The target was an ATPase from Gammaproteobacteria, or possibly one domain of it. Its binding site combined strands with loops carrying aromatic, proline and charged residues.

Target sequence: MELMMIDIVDPVRCEIEVPISISEAFKLFTEGFNSWWPSDYTWSQESLESISLASCENGRCTEVGPNGFQVDWGRVLKCHPSEKIIFTWQISPNREPQPNPQKASVVEVNFTMINLKTTIVSLVHSGFEKHGEGALAYRESLNSDYGWPFILNKYLEVAKA

The starting design, a 78-residue minibinder, met this site mainly through its second helix and C-terminal loop.

Starting sequence: NSSEVREKMIELVEKALDAMDNKGNPREAMYYYHSLLQLFYEDDDDDDDEIIEELIELIREQFEEGGYDNFPPFAPKQ

Here is the predicted structure of the unmutated complex.
């Protein structure tokens, strides 16, 4: 039997320090997702009604927009409050919904206490090769200054407020 | 039921094409199209897949031909 070789695509890694407790950082990231996620980075953009990341295992990552739009962009694989959340990234390189989790990448976010008022938030987005065609360019986009670093800076801005 | 789901998928196709062809509103068409992609995957009725899949590809081709260029969601383009 001949095995097909899949070109591995390097993960994206991004880390920030936020001036809030580990419990607050975790809740802001998950329960507060709608308050910090940049609306320009959604299908609905300025017409966004809500975007959410469920804080429970098997929970849905969902965008709600106009004309009855309600589409999942991921699924929570693991949720350990104040420690980590892992979810699928079910958006294709063409930025279409990818309902098939076998063609999705994975995002893992870890929370580490520095002290009672300061938390390290470490994000790893891996498995881009599962997206298929366009995976490398997609990974480079999310690794760019306007990708995960920009997105997490929006989270930091809310955490400071 | 599967007949009801198939009717919803065809309705989404019709709305997407109407938004694009008659209203000149590719953003509205995108909402129907993305909703259709999710519904199509969630529907396990194999009798519907081939026809609906062809219609999905037709809509995708129209977005490409029209040169509709949205700021990509969940990833930057600058």
């Amino acid at each position: 039997m001949e095995l097909m070789m899949i070109d591995i695509v390097d993960p994206v890694r991004c880390e920030i320090e936020v001036p809030i407790s580990i419990s607050e950082a975790f809740k802001l990231f998950t329960e507060g997702f709608n308050s910090w996620w940049p609306s320009d980075y959604t299908w609905s953009q300025e017409s966004l009604e809500s975007i959410s990341l469920a804080s429970c295992e098997n929970g849905r990552c969902t965008e709600v927009g106009p004309n009855g739009f309600q589409v999942d962009w991921g699924r929570v694989l693991k949720c350990h409050p104040s420690e980590k959340i892992i979810f699928t990234w079910q958006i294709s390189p063409n930025r279409e919904p990818q309902p098939n989790p076998q063609k999705a990448s994975v995002v893992e976010v870890n929370f580490t206490m520095i002290n009672l008022k300061t938390t390290i938030v470490s994000l790893v987005h891996s498995g881009f090769e599962k997206h298929g065609e366009g995976a490398l360019a997609y990974r480079e986009s999310l690794n760019s200054d306007y990708g995960w670093p920009f997105i997490l800076n929006k989270y930091l801005e809310v955490a400071k407020a | 039921n599967s007949s009801e789901v198939r009717e919803k998928m065809i309705e989404l196709v019709e709305k997407a094409l109407d938004a694009m062809d008659n209203k000149g509103n590719p953003r509205e068409a995108m909402y129907y199209y993305h909703s259709l992609l999710q519904l199509f995957y969630e529907d396990d009725d194999d009798d519907d897949d081939e026809i609906i899949e062809e219609l999905i590809e037709l809509i995708r081709e129209q977005f490409e031909e029209g040169g509709y260029d949205n700021f990509p969601p969940f990833a930057p383009k600058q």

All structures and binding effects described here were computed, and none was measured. Each candidate was made from the best design so far, called the reference, and compared with it. Mutated positions always belong to the binder.

## Candidate 1

The mutations were R to E at position 27, E to Y at 28 and P to L at 73. R27 had hydrogen-bonded to target Q45, E28 grazed target N67, and P73 rested against target T42, W43 and R95. The complex was predicted to form less readily. No reliable pose emerged to explain why, and the starting design remained the reference.

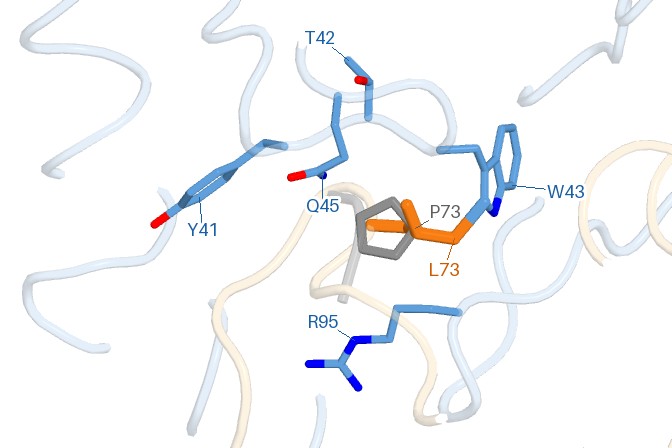
P to L at position 73 near target T42, W43 and R95, with the old side chain gray, the new orange and target residues blue. The close-ups each come from a single predicted structure, whose polar contacts are dashed; the text follows the consensus of the predictions, so the two can differ.

## Candidate 2

Y to K at position 31 accompanied Y to F at 33. Y31 had covered target S44, P66 and F69, while Y33 hydrogen-bonded to target E96. This variant lost to the reference on predicted affinity and was dropped. Its placement was uncertain, but a charge beside nonpolar residues or the missing hydroxyl could have hurt.

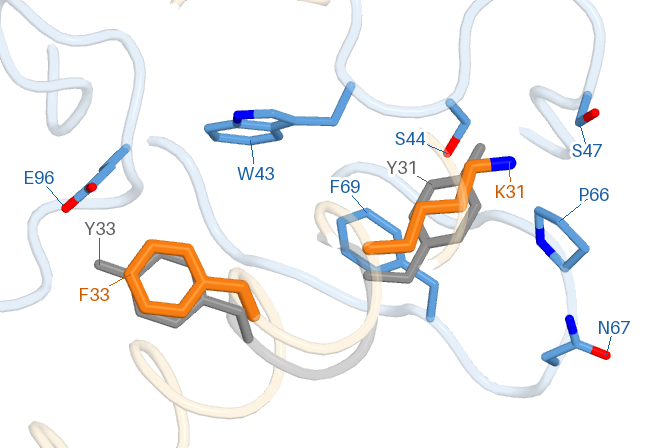
Y to K at position 31 and Y to F at 33, with target P66, F69 and E96.

## Candidate 3

This candidate combined Y to Q at position 32, Y to A at 41 and F to H at 74. The old residues had touched, respectively, target N67; P99 and N100; and W37, W89 and I91. Predicted affinity was about level, so the reference stayed. A41 still reached target P99, Q32 lost contact, and H74 grazed target R95. New hydrogen bonds from binder R27 and E28 may have compensated.

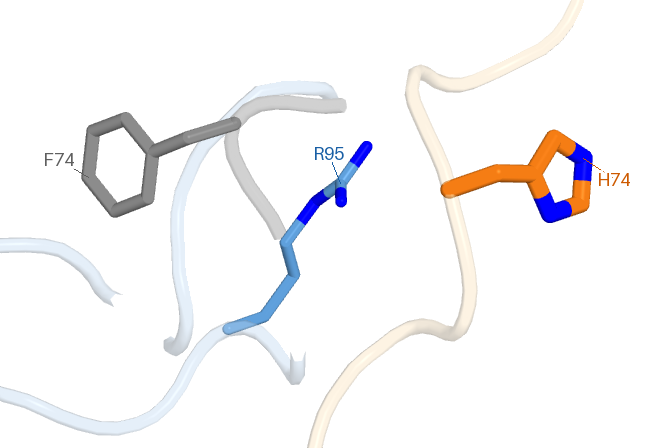
F to H at position 74 beside target R95, with the old binder laid onto the new pose.

## Candidate 4

Next came S to R at position 35, L to F at 37 and R to Q at 60. S35 had skimmed target F69 and V71; L37 touched target E96, with which R60 formed a salt bridge. Modelled binding worsened, and the mutations were discarded. No dependable pose resulted, though glutamine could not have preserved that charge pair.

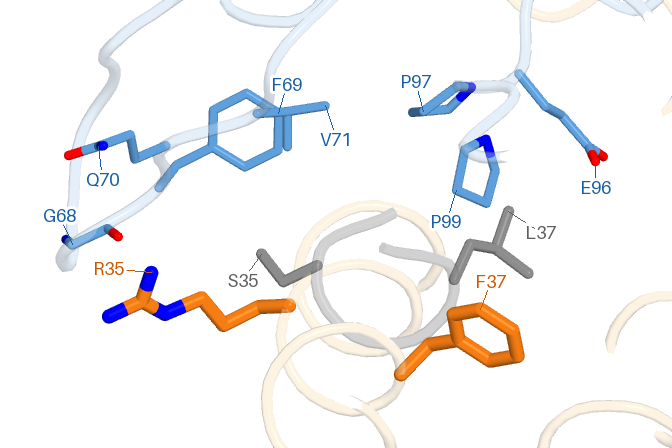
S to R at position 35 and L to F at 37, with target F69, V71 and E96.

## Candidate 5

A single mutation, R to Y at position 27, replaced the hydrogen-bond partner of target Q45. The complex was expected to form less readily, and arginine was retained. The variant could not be placed reliably, suggesting that arginine's reach or charge helped position the binder.

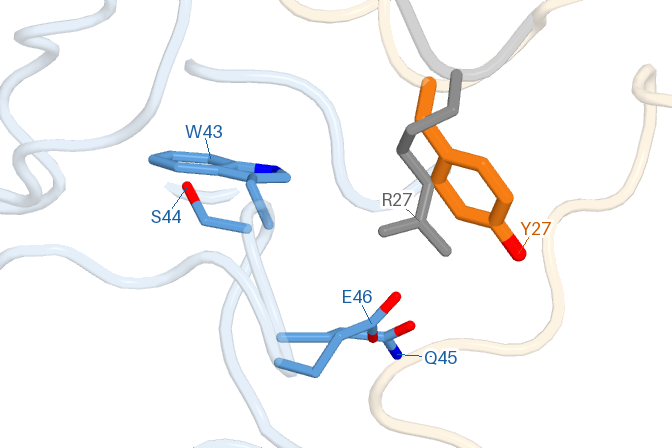
R to Y at position 27, laid onto the reference pose near target W43, Q45 and E46.

## Candidate 6

The mutations were L to Q at position 37, P to A at 73 and A to P at 75. L37 had contacted target E96, P73 lay against target T42, W43 and R95, and A75 grazed target Y41. The variant won on predicted affinity and became the reference. Q37 and A73 contributed little contact, but P75 nestled against target Y41, S141, L142 and G147, its backbone hydrogen-bonding to target R95. A better-seated loop may have outweighed the losses.

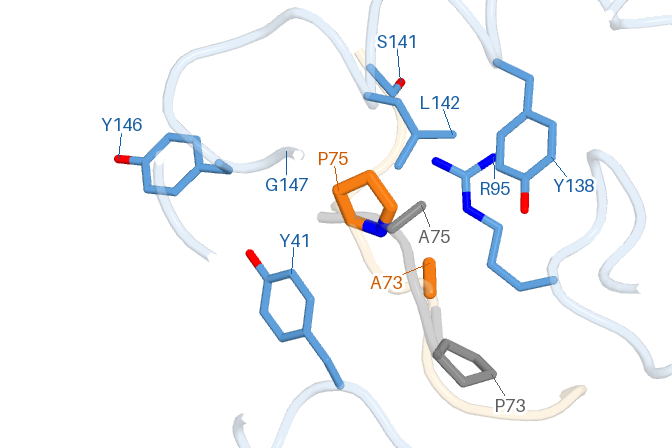
A to P at position 75 and P to A at 73, with target Y41, R95 and L142.

## Candidate 7

H to I at position 34 came with Q to V at 37 and P to L at 76. H34 had touched target E96 and P97, Q37 lacked a stable partner, and P76 met target S141 and Y146. Predicted affinity rose, and all three were kept. L76 lost contact, but I34 reached target W43, F69, V71 and P97, while V37 met target E96 and P97. Binder Y33 regained its hydrogen bond to target E96. Fuller coverage of the hydrophobic patch probably helped.

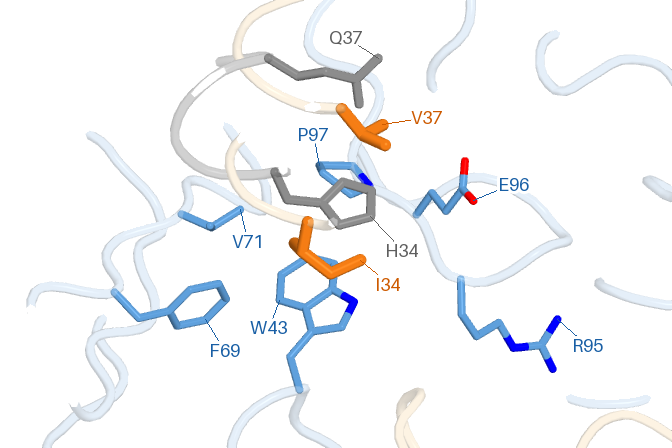
H to I at position 34 and Q to V at 37, with target W43, F69, V71 and P97.

## Candidate 8

Y to L at position 31 was paired with P to F at 72. Y31 had covered target S44, P66 and F69, and P72 touched target W43. Computed binding improved, so both were carried forward. L31 kept tyrosine's partners and added target W43, whereas F72 only brushed target N94 and R95. Leucine's fit seemed the likelier cause, though it was not tested alone.

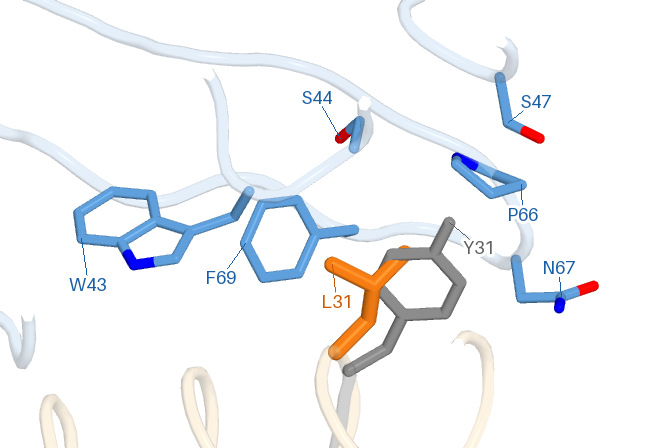
Y to L at position 31, with target W43, S44, P66 and F69.

## Candidate 9

This candidate carried L to W at position 31, S to V at 35 and P to T at 75. L31 had contacted target W43, S44, P66 and F69, S35 skimmed target F69 and V71, and P75 met target Y41 and L142. The complex was predicted to form far less readily, leaving the reference unchanged. W31 and V35 both touched target F69, but T75 scarcely reached the target. Tryptophan's bulk or a loosened loop may have been responsible.

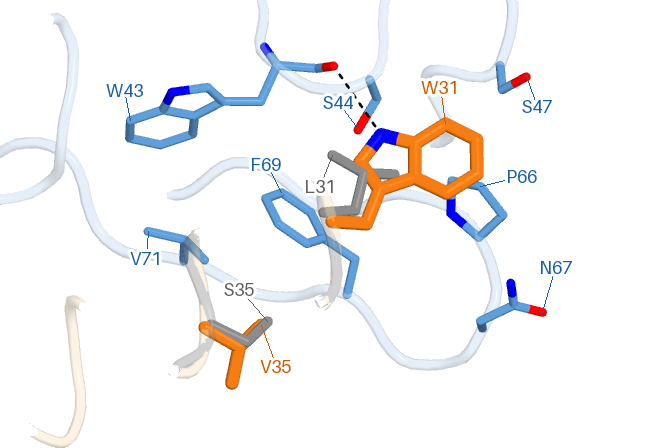
L to W at position 31 and S to V at 35, with target W43, P66 and F69.

## Candidate 10

The sole mutation, M to F at position 30, altered a residue lying against target W43. The variant beat the reference on predicted affinity and replaced it. F30 had the same partner, so the gain plausibly came from a rigid aromatic ring fitting tryptophan better than flexible methionine had.

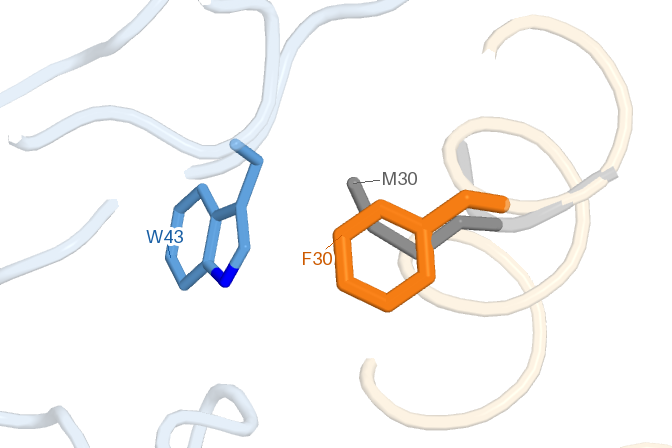
M to F at position 30 beside target W43.

## Candidate 11

I to L at position 34 joined V to Y at 37 and F to Y at 72. I34 had spanned target W43, F69, V71, E96 and P97; V37 shared the last two, and F72 brushed target N94 to E96. Predicted affinity fell, and the reference stood. Both tyrosines engaged target E96, but L34 lost target V71, hinting that side-chain shape mattered there.

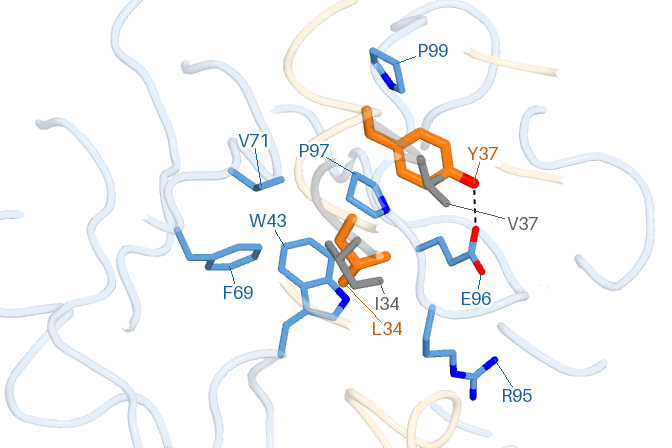
I to L at position 34 and V to Y at 37, with target V71, E96 and P97.

## Candidate 12

The mutations were Y to V at position 41, A to D at 73 and Q to L at 78. Binder Y41 had rested on target P99, while A73 and Q78 grazed target R95 and Y146, respectively. Modelled binding held roughly steady, and none was adopted. V41 retained target P99, L78 made no lasting contact, and D73 formed a salt bridge with target R95. The cost of shedding water may have cancelled that pairing's benefit.

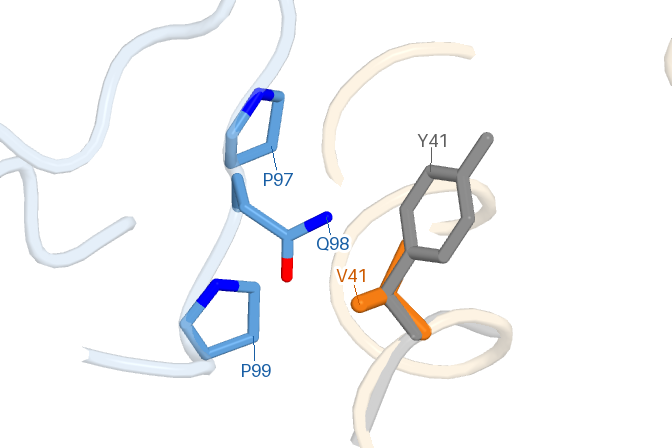
Y to V at position 41, with target P97, Q98 and P99.

## Candidate 13

F to E at position 30 accompanied Q to M at 38. F30 had touched target W43; Q38 contacted target V71 and P97 and hydrogen-bonded to the backbone of target D72. The complex was expected to form less readily, so neither was kept. E30 left target W43, as did the hydrogen bond from binder R27. M38 preserved packing but lost glutamine's hydrogen bond. Either mutation could have hurt.

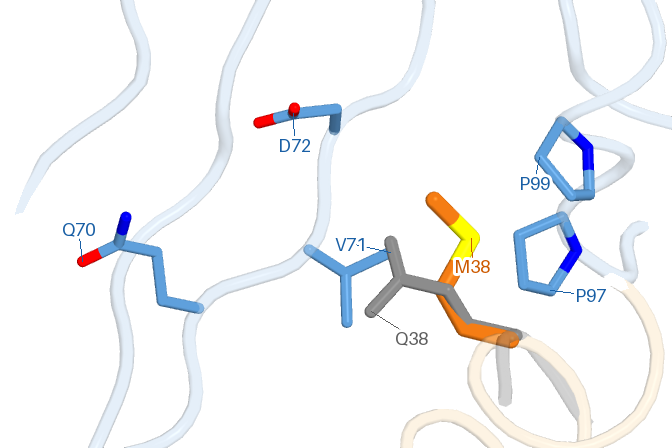
Q to M at position 38, with target V71, D72 and P97.

## Candidate 14

Here L to I at position 31 joined Y to F at 41 and F to E at 74. The old residues had touched, respectively, target W43, S44, P66 and F69; P99; and Y41, T42 and R95. The variant lost heavily on predicted affinity and was set aside. F41 kept target P99, but I31 lost target P66, and E74 traded aromatic packing for a salt bridge with target R95. The lost packing probably outweighed the new polar contacts.

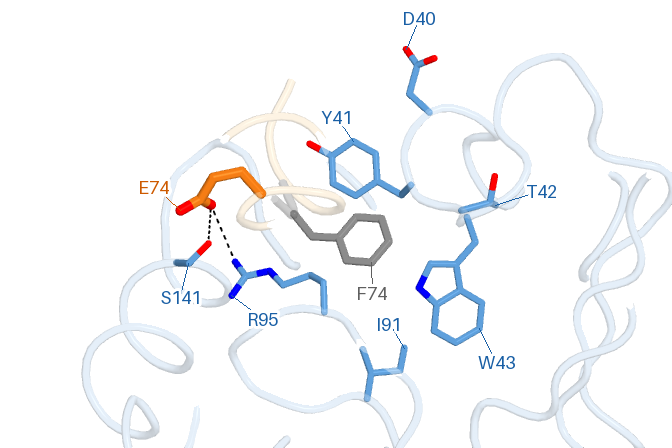
F to E at position 74, with target Y41, T42 and R95.

## Candidate 15

This candidate combined L to V at position 31, S to K at 35 and R to K at 60. L31 had covered target W43, S44, P66 and F69, S35 skimmed target F69 and V71, and R60 paired with target E96. The prediction was an affinity loss, and the reference stayed. K60 kept the salt bridge and K35 gained contacts, but V31 reached only target F69, and binder Q38 lost its hydrogen bond. Valine may have been too short.

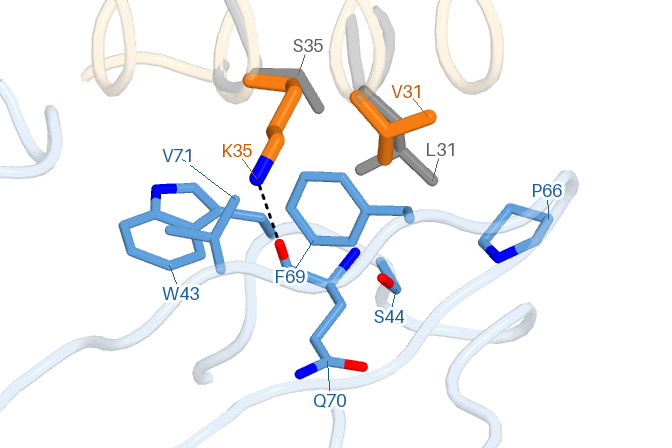
L to V at position 31 and S to K at 35, with target W43, F69 and Q70.

## Candidate 16

I to Y at position 34 came with A to Y at 73 and F to E at 74. I34 had spanned the patch around target F69 and V71, A73 grazed target R95, and F74 lay against target Y41, T42 and R95. Computed binding worsened sharply, and the mutations were rejected. The pose shifted: Y73 gained packing, but Y34 lost target F69 and V71, E74 made little contact, and binder F30 left target W43. Disruption of the hydrophobic centre was a likely cause.

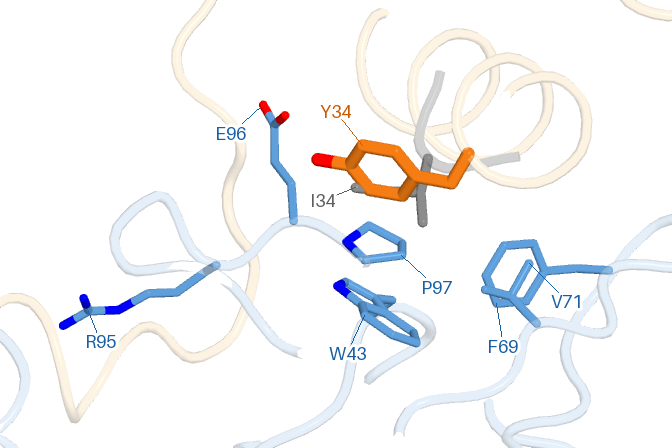
I to Y at position 34, with target W43, F69, V71 and P97.

## What the predictions favored

Candidate 10 was the best design, with far better predicted binding than the start. It accumulated the mutations of candidates 6, 7, 8 and 10, with valine superseding glutamine at position 37.

Final sequence: NSSEVREKMIELVEKALDAMDNKGNPREAFLYYISLVQLFYEDDDDDDDEIIEELIELIREQFEEGGYDNFFAFPLKQ

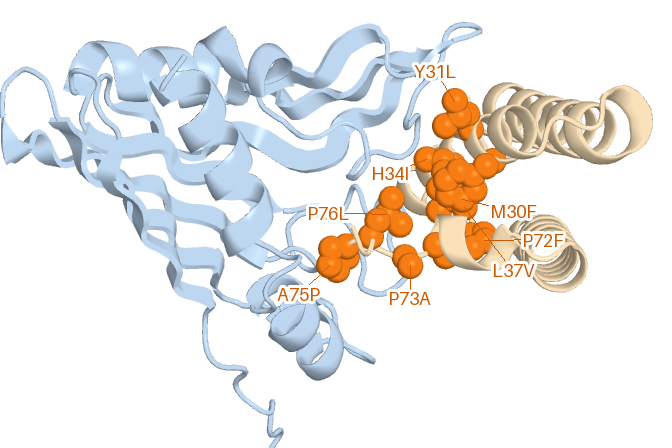
The final complex, with the target pale blue, the binder pale orange and side chains that differ from the start as orange spheres.

The predictions favored a closely fitted hydrophobic helix face over target W43, P66, F69, V71 and P97: an aromatic ring at binder position 30, leucine at 31, isoleucine at 34 and compact valine at 37. Around it, binder R27 and Q38 hydrogen-bonded to the target backbone, while binder Y33 and R60 held target E96. In the binder's loop, F74 and P75 covered target Y41. Only positions 27 and 30 were mutated alone, so the other preferences are less certain.

Binder position 41 tolerated smaller side chains, and candidates adding salt bridges to target R95 brought no predicted gain. The predictions argued against replacing binder R27, putting charge at 30 or 31, placing glutamate at 74, or reshaping the side chains at 31 and 34, even with close chemical relatives.